# Editing an antibody Fv against the C2 domain of synaptotagmin-13

The target is a C2 domain of human synaptotagmin-13. The site lies mainly across its β-strands, where valine, isoleucine and methionine side chains form a nonpolar surface bordered by basic and amide residues.

Target sequence: GAGEVLLSISYLPAANRLLVVLIKAKNLHSNQSKELLGKDVSVKVTLKHQARKLKKKQTKRAKHKINPVWNEMIMFELPDDLLQASSVELEVLGQDDSGQSCALGHCSLGLHTSGSERSHWEEMLKNPRRQIAMWH

Starting Fv: VH: QVQLVQSGAEVKKPGASVKVSCKASGYTFTDYNIHWVRQAPGQGLEWMGYIYPEFGETKYNEKFKGKATMTSDTSASTAYMELSSLRSDDTAVYYCARTEPYFPLLALYWGQGTTVTVSS VL: DIVMTQSPSTLSASVGDRVTITCKASQSIDIAVAWYQQKPGKAPKLLISDLLPSVSGVPSRFSGSGSGTEFTLTISSLQPDDFATYFCQQILVSPGTFGQGTKLEIK

Folding the sequences together gives this model.
């Protein structure tokens, strides 16, 4: 499989901020990822509203390509009235020695999704100011 | 309850090395970064780096690369920081700290500090 | 690295005073600041961060404000237990750098 990423999300209503914390990943291993063993791994996070990109941010590169650790917080300004129709798309990227990137995996969090990805967004909505962490 | 208990005070001569320990209890040691912070006499706090014990991954403040080496022993739930080639300006209190798991830079739990004195 | 600059370095005040301590970041850290209190011979103690629910045991007279590059810690009515050194820390990106500290002394 593509492996899993541990991240938390929370929303701070008083500050109009969506927080996404990229903690670590495990078992980032696939046929495509074989060529990137020994290469750096990062996560690109795109905030969307009604499927339109609002903002994109990316973690720093981490070594240990199979089980990388980032421990990085990404903040987005997001008005409260946009929150319910918003989503976050994550793309796990590998980078080789030449600087070329390839996608190792992806997931989306939001009410338009299903399973744990939807549940994650729902738990964030139900619990303002709380950090809600899940593996995906 | 979370506790970080550090080794006792050390007095060293210039050129020596010292290894400070930080024993953790009350949580799953491998799940959290341990940060090291120094405070020279009468000075502020200086972040030195961290170790993530599960994989032994470290990140150092550039100022301390080559000076500090951070390691851990997961079977003993203990983090270590070794300072090499000690000079008098390495005299300081050295703290270990564990961050909040979902705010990786926010230091909620601190060890009591270890005083390292370097004098001839 | 993001540089955090505190002012003033030393502040003299009387019990009952309202005091403010300022911290400036060398680049935007949004709201990602933490404040610590340190008493002599003791480790720092987390006091305030906008990123957490309230920290247990911190009196309501302590408050923080600011965003972007400028942040303040306010003590609304100074008590004897509040004489200590205060540090800000940016908690947005590694390394999480600290301000140089503000020593709050009894006048």
């Amino acid at each position: 499989g593509a492996g899993e990423v541990l991240l938390s999300i929370s929303y701070l209503p008083a500050a109009n901020r969506l927080l996404v914390v990229l903690i670590k990943a495990k078992n980032l291993h696939s046929n495509q990822s074989k060529e990137l063993l020994g290469k750096d791994v990062s996560v690109k996070v795109t905030l969307k509203h009604q499927a339109r990109k609002l903002k994109k941010k990316q973690t720093k590169r981490a070594k240990h390509k199979i089980n990388p650790v980032w421990n990085e917080m990404i903040m987005f300004e997001l008005p409260d009235d946009l929150l319910q129709a918003s989503s976050v798309e994550l793309e796990v990227l590998g980078q080789d020695d030449s600087g070329q990137s390839c996608a190792l995996g992806h997931c989306s969090l939001g009410l338009h999704t299903s399973g744990s990805e939807r549940s994650h967004w729902e738990e964030m909505l139900k619990n303002p100011r709380r950090q809600i962490a899940m593996w995906h | 309850q979370v506790q970080l208990v550090q080794s006792g005070a050390e007095v060293k001569k210039p050129g020596a090395s010292v290894k400070v320990s930080c024993k953790a209890s009350g949580y799953t040691f491998t799940d959290y970064n341990i940060h090291w912070v120094r405070q020279a006499p009468g000075q502020g706090l200086e972040w030195m780096g961290y170790i993530y014990p599960e994989f032994g991954e470290t990140k150092y403040n550039e100022k301390f690369k080559g000076k500090a080496t951070m390691t851990s022993d997961t079977s003993a739930s203990t983090a270590y920081m070794e300072l090499s080639s000690l000079r008098s300006d390495d005299t300081a209190v050295y703290y270990c700290a564990r961050t909040e798991p979902y705010f990786p830079l926010l230091a909620l739990y601190w060890g009591q500090g270890t005083t390292v004195t370097v004098s001839s | 690295d993001i540089v955090m600059t505190q002012s003033p370095s030393t502040l003299s005040a009387s019990v009952g005073d309202r005091v403010t301590i300022t911290c400036k970041a060398s680049q935007s850290i949004d709201i990602a600041v933490a404040w610590y209190q340190q008493k002599p011979g003791k480790a720092p103690k987390l006091l305030i961060s906008d990123l957490l629910p309230s920290v247990s045991g911190v009196p309501s007279r302590f408050s923080g404000s600011g965003s972007g590059t400028e942040f303040t810690l306010t003590i609304s009515s100074l008590q004897p237990d509040d004489f200590a050194t205060y540090f800000c820390q940016q908690i947005l990106v590694s390394p999480g750098t600290f301000g140089q500290g503000t020593k709050l002394e009894i006048k």

Nothing here has been tested in an assay: all structures and effects on binding are computed predictions. Numbering runs sequentially along each chain and follows no antibody convention.

At the outset, heavy-chain CDR-H2 faces target K24 and V69, CDR-H3 reaches across target V21, M73 and Q131, and the light chain covers target R17 and M75. Each candidate is made from, and compared with, the best design so far, called the working design.

## Heavy-chain F55E/E57V

Heavy-chain F55 rests against target N67 and V69, and E57 against target H64. Moving the negative charge along the loop with F55E/E57V is predicted to improve binding, and this candidate becomes the working design. Both new residues meet target V69. Valine plausibly suits that nonpolar neighbour, although neither edit can be credited alone.

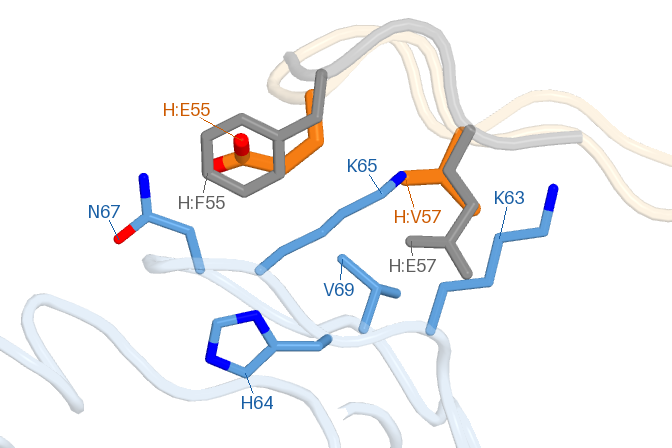
Heavy-chain F55E/E57V near target H64, N67 and V69, with old side chains gray, new ones orange and target residues blue. Throughout, dashed lines are the polar contacts of just the one model drawn; the text follows the consensus of the predictions, so the two can differ.

## Heavy-chain E55N

E55N puts a shorter, neutral amide in place of the heavy-chain glutamate touching target V69. The modelled interaction gets weaker, so E55 stays. Asparagine only grazes target N67 and V69, which suggests that it lacks the reach to settle against this surface.

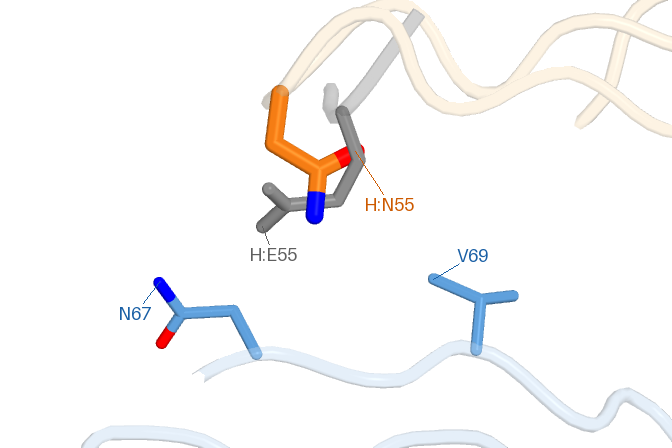
Heavy-chain E55N beside target N67 and V69.

## Heavy-chain F103L

The ring of heavy-chain F103 lies against target L19, M73 and Q131. F103L is predicted to be helpful and is carried forward. Leucine makes only glancing contact with target L19 and M73, so added contact does not explain the gain. A smaller nonpolar side chain may simply be easier to accommodate.

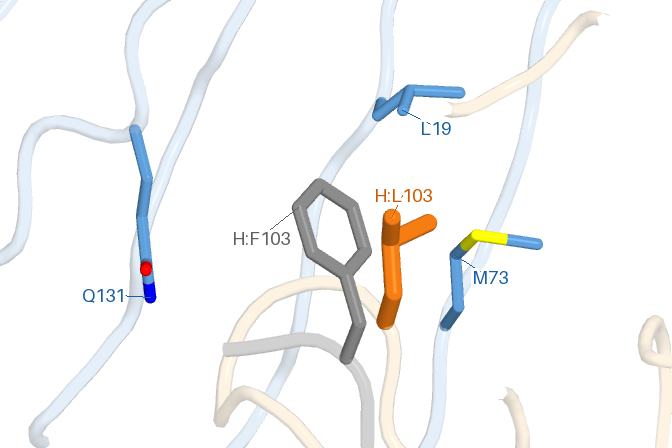
Heavy-chain F103L with target L19, M73 and Q131.

## Heavy-chain Y52D/P101L and light-chain L52S/V93T

This candidate combines heavy-chain Y52D/P101L with light-chain L52S/V93T. Y52 hydrogen-bonds to target K24 and leans on K24 and V69, P101 brushes target V21, I23 and Q131, and neither light-chain residue has a steady contact. The combination is predicted to be slightly harmful and is set aside.

Heavy-chain D52 forms a salt bridge with target K24, and the hydrogen bond to target N71 passes from heavy-chain N33 to Y50. Light-chain T93 replaces the S94 backbone as a hydrogen-bond partner of target K60. These polar exchanges may not repay the lost packing around target V69.

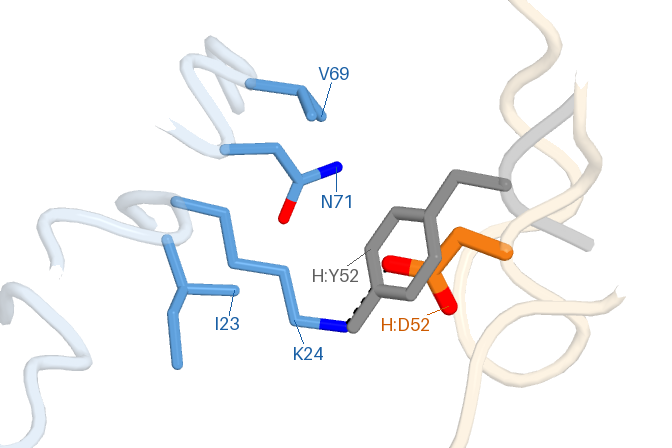
Heavy-chain Y52D among target K24, V69 and N71.

## Heavy-chain P101L and light-chain L52S

Heavy-chain P101L and light-chain L52S now appear as a pair, replacing the lightly engaged proline and a leucine without a steady target partner. Predicted binding is essentially unchanged, and the pair is not kept. Heavy-chain L101 skims target Q131, while light-chain S52 remains unengaged. The preceding small penalty therefore probably involves heavy-chain Y52D, light-chain V93T or both.

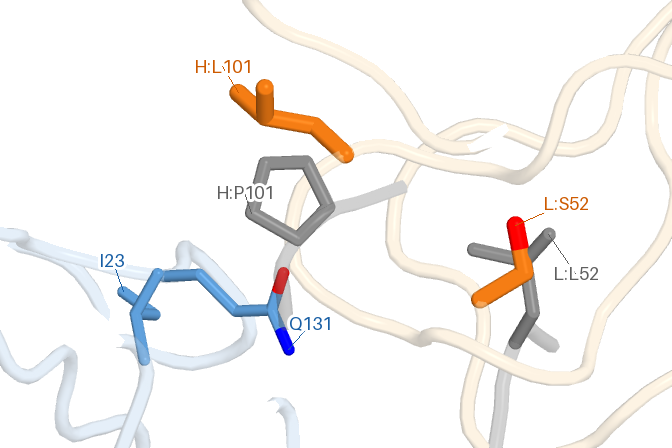
Heavy-chain P101L and light-chain L52S, shown with target I23 and Q131.

## Heavy-chain Y52D/E100D/P101L/A107L

Heavy-chain Y52D/E100D/P101L/A107L again removes the tyrosine at target K24 and V69 and the proline near target Q131, along with two CDR-H3 residues that lack steady contacts. The modelled interaction gets slightly stronger, and all four edits enter the working design.

Heavy-chain D52 pairs with the positive charge of target K24, E55 settles against the same lysine, and Y50 takes over the hydrogen bond to target N71. Heavy-chain D100 and L107 find no steady partner, so any contribution from them is probably indirect, perhaps through loop shape.

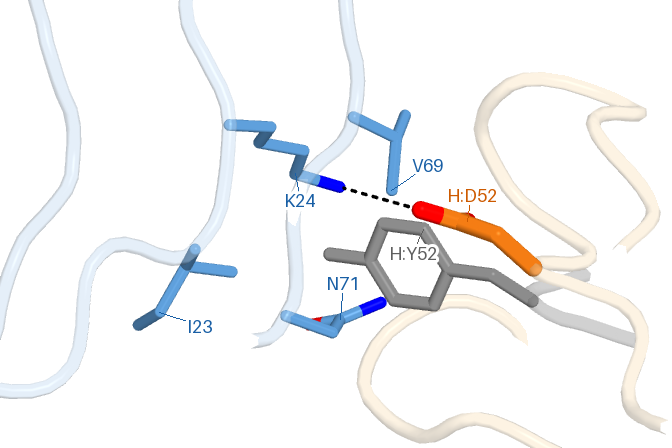
Heavy-chain Y52D facing target K24, V69 and N71.

## Heavy-chain E55F/L101P

Heavy-chain E55 now lies against target K24 and V69 and forms a salt bridge with K24, while L101 grazes target I23 and Q131. Restoring the starting residues with E55F/L101P is predicted to impair binding, and the candidate is dropped. Heavy-chain F55 meets target K26 and N67 instead, and P101 has no steady contact. Either the departure from target K24 or proline's constraint on the backbone could contribute.

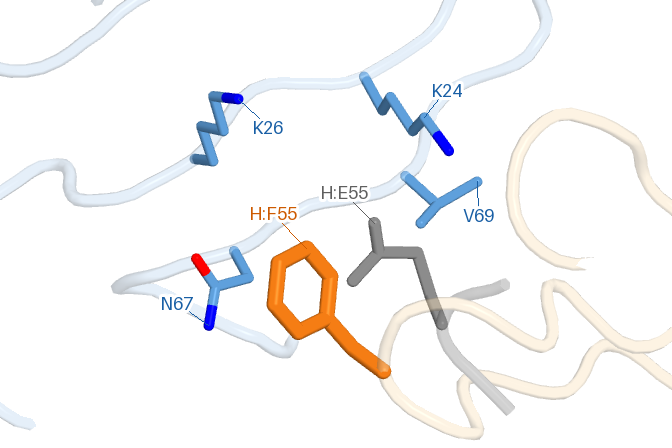
Heavy-chain E55F with target K24, K26, N67 and V69.

## Light-chain V33L/L52S/V55I/V93T

None of the residues replaced in light-chain V33L/L52S/V55I/V93T touches the target consistently. The set is predicted to be harmless but brings no gain, and it is not adopted. The hydroxyl of light-chain T93 bonds to target K60, while heavy-chain Y50 loses its hydrogen bond to target N71 and light-chain P53 its packing against target R129. These changes may cancel.

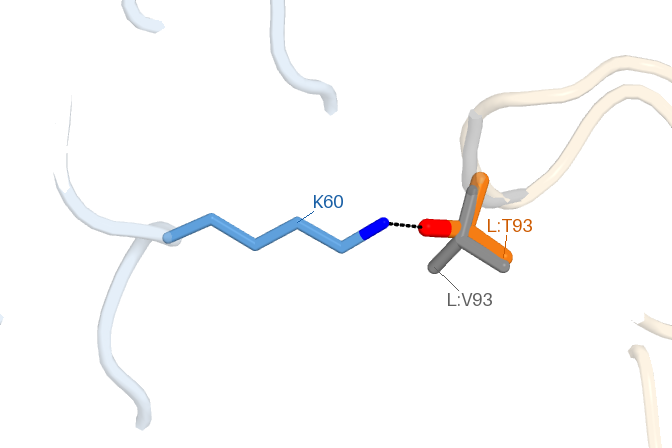
Light-chain V93T beside target K60.

## Heavy-chain E55Y/Y102H

Heavy-chain E55Y/Y102H alters the glutamate at target K24 and V69, and a tyrosine that holds target Q131 through packing and a backbone hydrogen bond. The modelled interaction is about as strong as before, so the working design stands. Heavy-chain Y55 covers target K24, N67 and V69 and bonds to the backbone of A25, while heavy-chain H102 meets target I23. Broad aromatic contact may substitute for the salt bridge.

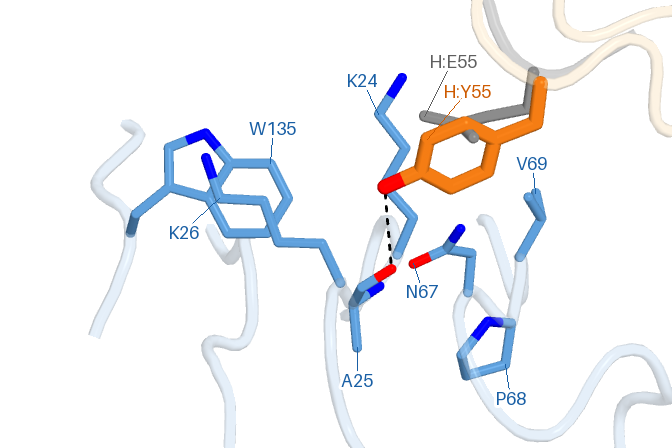
Heavy-chain E55Y near target K24, A25, N67 and V69.

## Heavy-chain L103Q and light-chain S94Y

Heavy-chain L103 lightly contacts target M73 and Q131, and light-chain S94 just reaches target K60. Together, L103Q and S94Y are predicted to be harmful, and neither is kept. Heavy-chain Q103 rests on target Q131, and light-chain Y94 lies against target N71 and bonds to its backbone. However, heavy-chain E55 lets go of target K24, and light-chain I31 of target M75, so the new contacts may come at the expense of more useful ones.

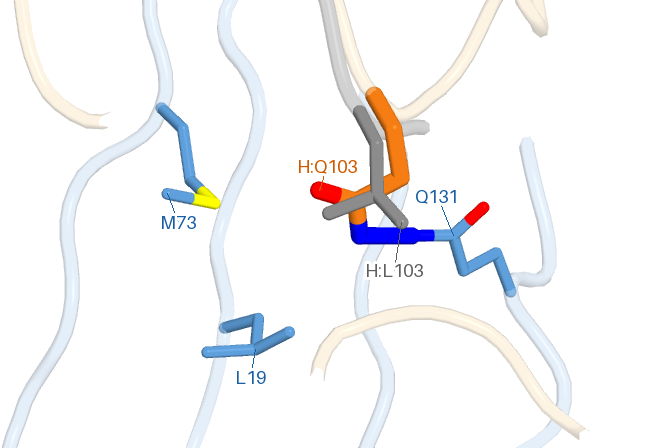
Heavy-chain L103Q with target L19, M73 and Q131.

## Light-chain I31F/A32Y

Light-chain I31 sits against target M75, and A32 grazes target M73 and M75. With I31F/A32Y, the modelled interaction gets much weaker, and the candidate is discarded. The Fv cannot be placed reliably on the target, so no new contacts can be described. Two aromatic rings may crowd the methionine surface or distort CDR-L1.

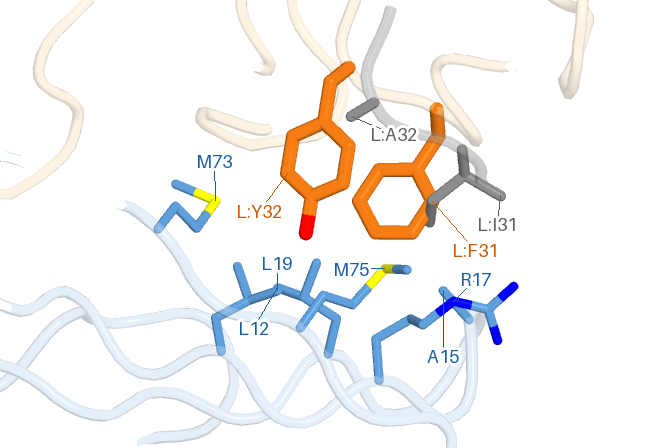
Light-chain I31F/A32Y, shown with target R17, M73 and M75.

## Heavy-chain D31S

D31S removes a charge from a heavy-chain residue with no steady target partner. The edit is predicted to be neutral and is not retained. Serine is equally unengaged, consistent with a position outside the interface, although nearby heavy-chain N33 regains its hydrogen bond to target N71.

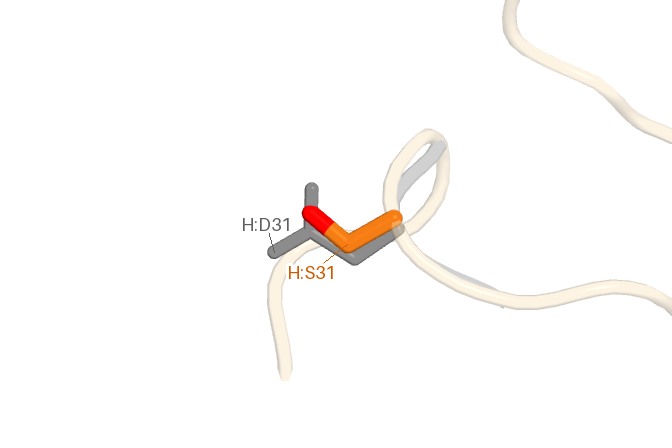
Heavy-chain D31S, with no target residue close enough to draw.

## Heavy-chain Y50H

Heavy-chain Y50 lies against target N71 and hydrogen-bonds to it. Y50H leaves predicted binding about where it was, and tyrosine stays. The smaller histidine scarcely reaches target N71, and heavy-chain E55 loses its hold on target K24. Neither contact seems indispensable, though a new backbone hydrogen bond from light-chain L51 to target Q131 may compensate.

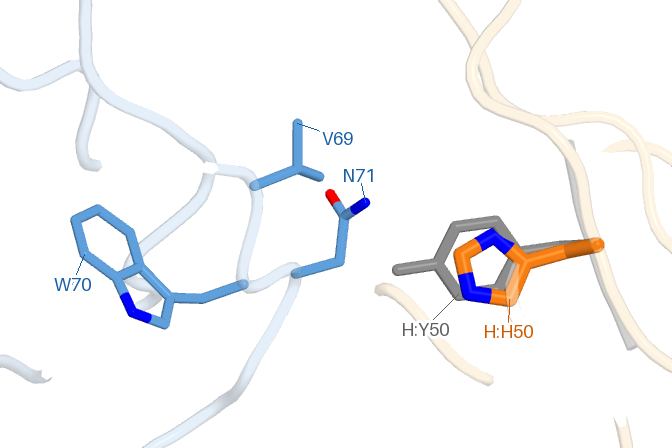
Heavy-chain Y50H beside target V69, W70 and N71.

## Heavy-chain N33Q/E55Q/Y102N/P104S

Heavy-chain N33Q/E55Q/Y102N/P104S spans all three CDRs of that chain. N33 brushes target N71, E55 engages target K24 and V69, Y102 holds target Q131, and P104 rests on target V21, N71 and M73. The modelled interaction hardly changes in strength, and the edits are left out.

Heavy-chain Q33 and S104 hydrogen-bond to target N71, N102 forms backbone-mediated bonds with target S8, Q131 and A133, and Q55 moves to target N67. This polar network appears to offset the contacts it replaces without surpassing them.

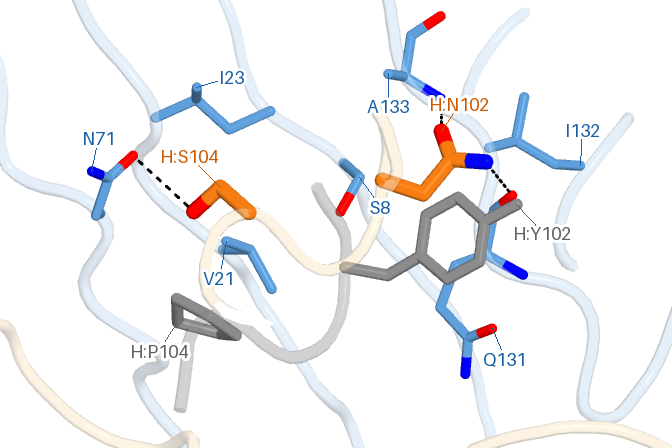
Heavy-chain Y102N/P104S among target S8, I23, N71, Q131 and A133.

## Heavy-chain E55D

E55D shortens the heavy-chain side chain at target K24 and V69 by one methylene while preserving its charge. It is predicted to impair binding, so glutamate remains. Aspartate keeps the salt bridge but loses the packing, and heavy-chain Y50, V57 and P104 also lose nonpolar contacts. As with asparagine, insufficient reach is the likely cause, and charge alone does not appear to make up for it.

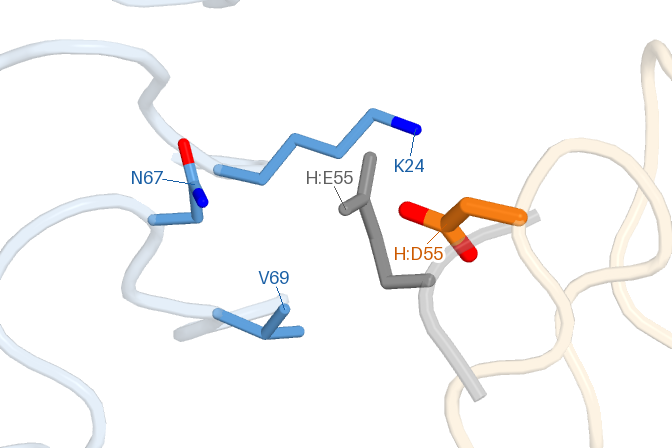
Heavy-chain E55D with target K24, N67 and V69.

## Heavy-chain E55F and light-chain V33L/L52Y/G96S

Heavy-chain E55F replaces the glutamate at target K24 and V69, while light-chain V33L/L52Y/G96S changes residues without steady contacts. The combination is predicted to be harmless, but it does not displace the working design. Heavy-chain F55 spreads over target K24, N67 and V69, and the new light-chain residues stay unengaged. As with tyrosine, ring contact may stand in for charge.

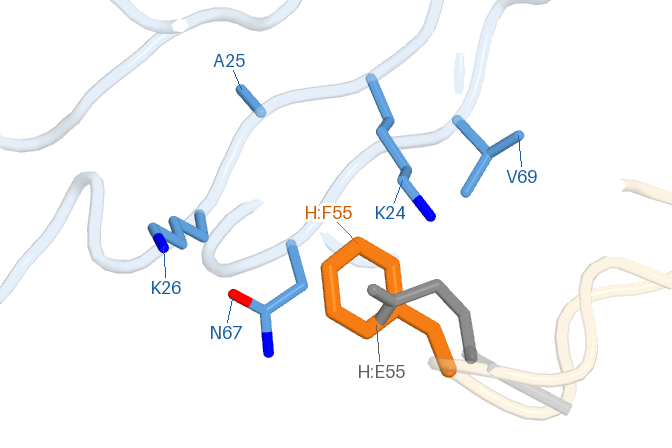
Heavy-chain E55F near target K24, N67 and V69.

## Heavy-chain E55F and light-chain S94T

Here heavy-chain E55F, again removing a salt bridge to target K24, accompanies light-chain S94T, at a serine that skims target K60. Predicted binding holds steady, and neither edit is adopted. Heavy-chain F55 contacts target K24, K26 and N67, while light-chain T94 remains marginal. Phenylalanine meets target K24 in both neutral candidates but not when paired with heavy-chain L101P, so its effect may depend on the accompanying edits.

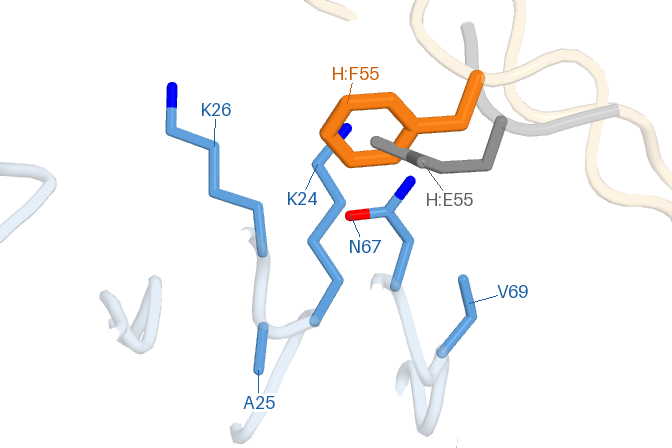
Heavy-chain E55F beside target K24, K26 and N67.

## The resulting design

The best design overall carries heavy-chain Y52D/F55E/E57V/E100D/P101L/F103L/A107L with an unchanged light chain. Its predicted binding is far better than that of the starting Fv, and its interface is modelled with moderate confidence.

Final Fv: VH: QVQLVQSGAEVKKPGASVKVSCKASGYTFTDYNIHWVRQAPGQGLEWMGYIDPEEGVTKYNEKFKGKATMTSDTSASTAYMELSSLRSDDTAVYYCARTDLYLPLLLLYWGQGTTVTVSS VL: DIVMTQSPSTLSASVGDRVTITCKASQSIDIAVAWYQQKPGKAPKLLISDLLPSVSGVPSRFSGSGSGTEFTLTISSLQPDDFATYFCQQILVSPGTFGQGTKLEIK

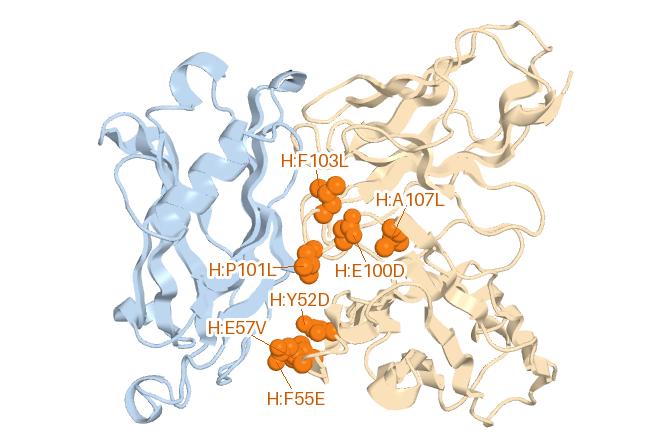
The whole final complex, with the target pale blue, the binder pale orange and side chains that differ from the start as orange spheres.

## What this target wants from a binder

The predictions favor an acidic CDR-H2, with heavy-chain D52, E54 and E55 around target K24 and a small nonpolar V57 against target V69. Heavy-chain position 55 seems to need reach more than charge: glutamate serves, and glutamine or an aromatic ring is tolerated in some combinations.

Heavy-chain Y50 engages target N71, Y102 holds target Q131, and P104 covers target V21 and M73, although these positions accept polar alternatives in the candidates examined. At heavy-chain position 103, leucine is favored over phenylalanine. On the light chain, D30 supplies an acid for target R17, aliphatic I31 and L51 cover the target methionines, and P53 rests against target R129.

The predictions argue against short aspartate or asparagine at heavy-chain position 55, against heavy-chain E55F with L101P, and against heavy-chain L103Q with light-chain S94Y. They most strongly disfavor paired aromatic residues at light-chain positions 31 and 32.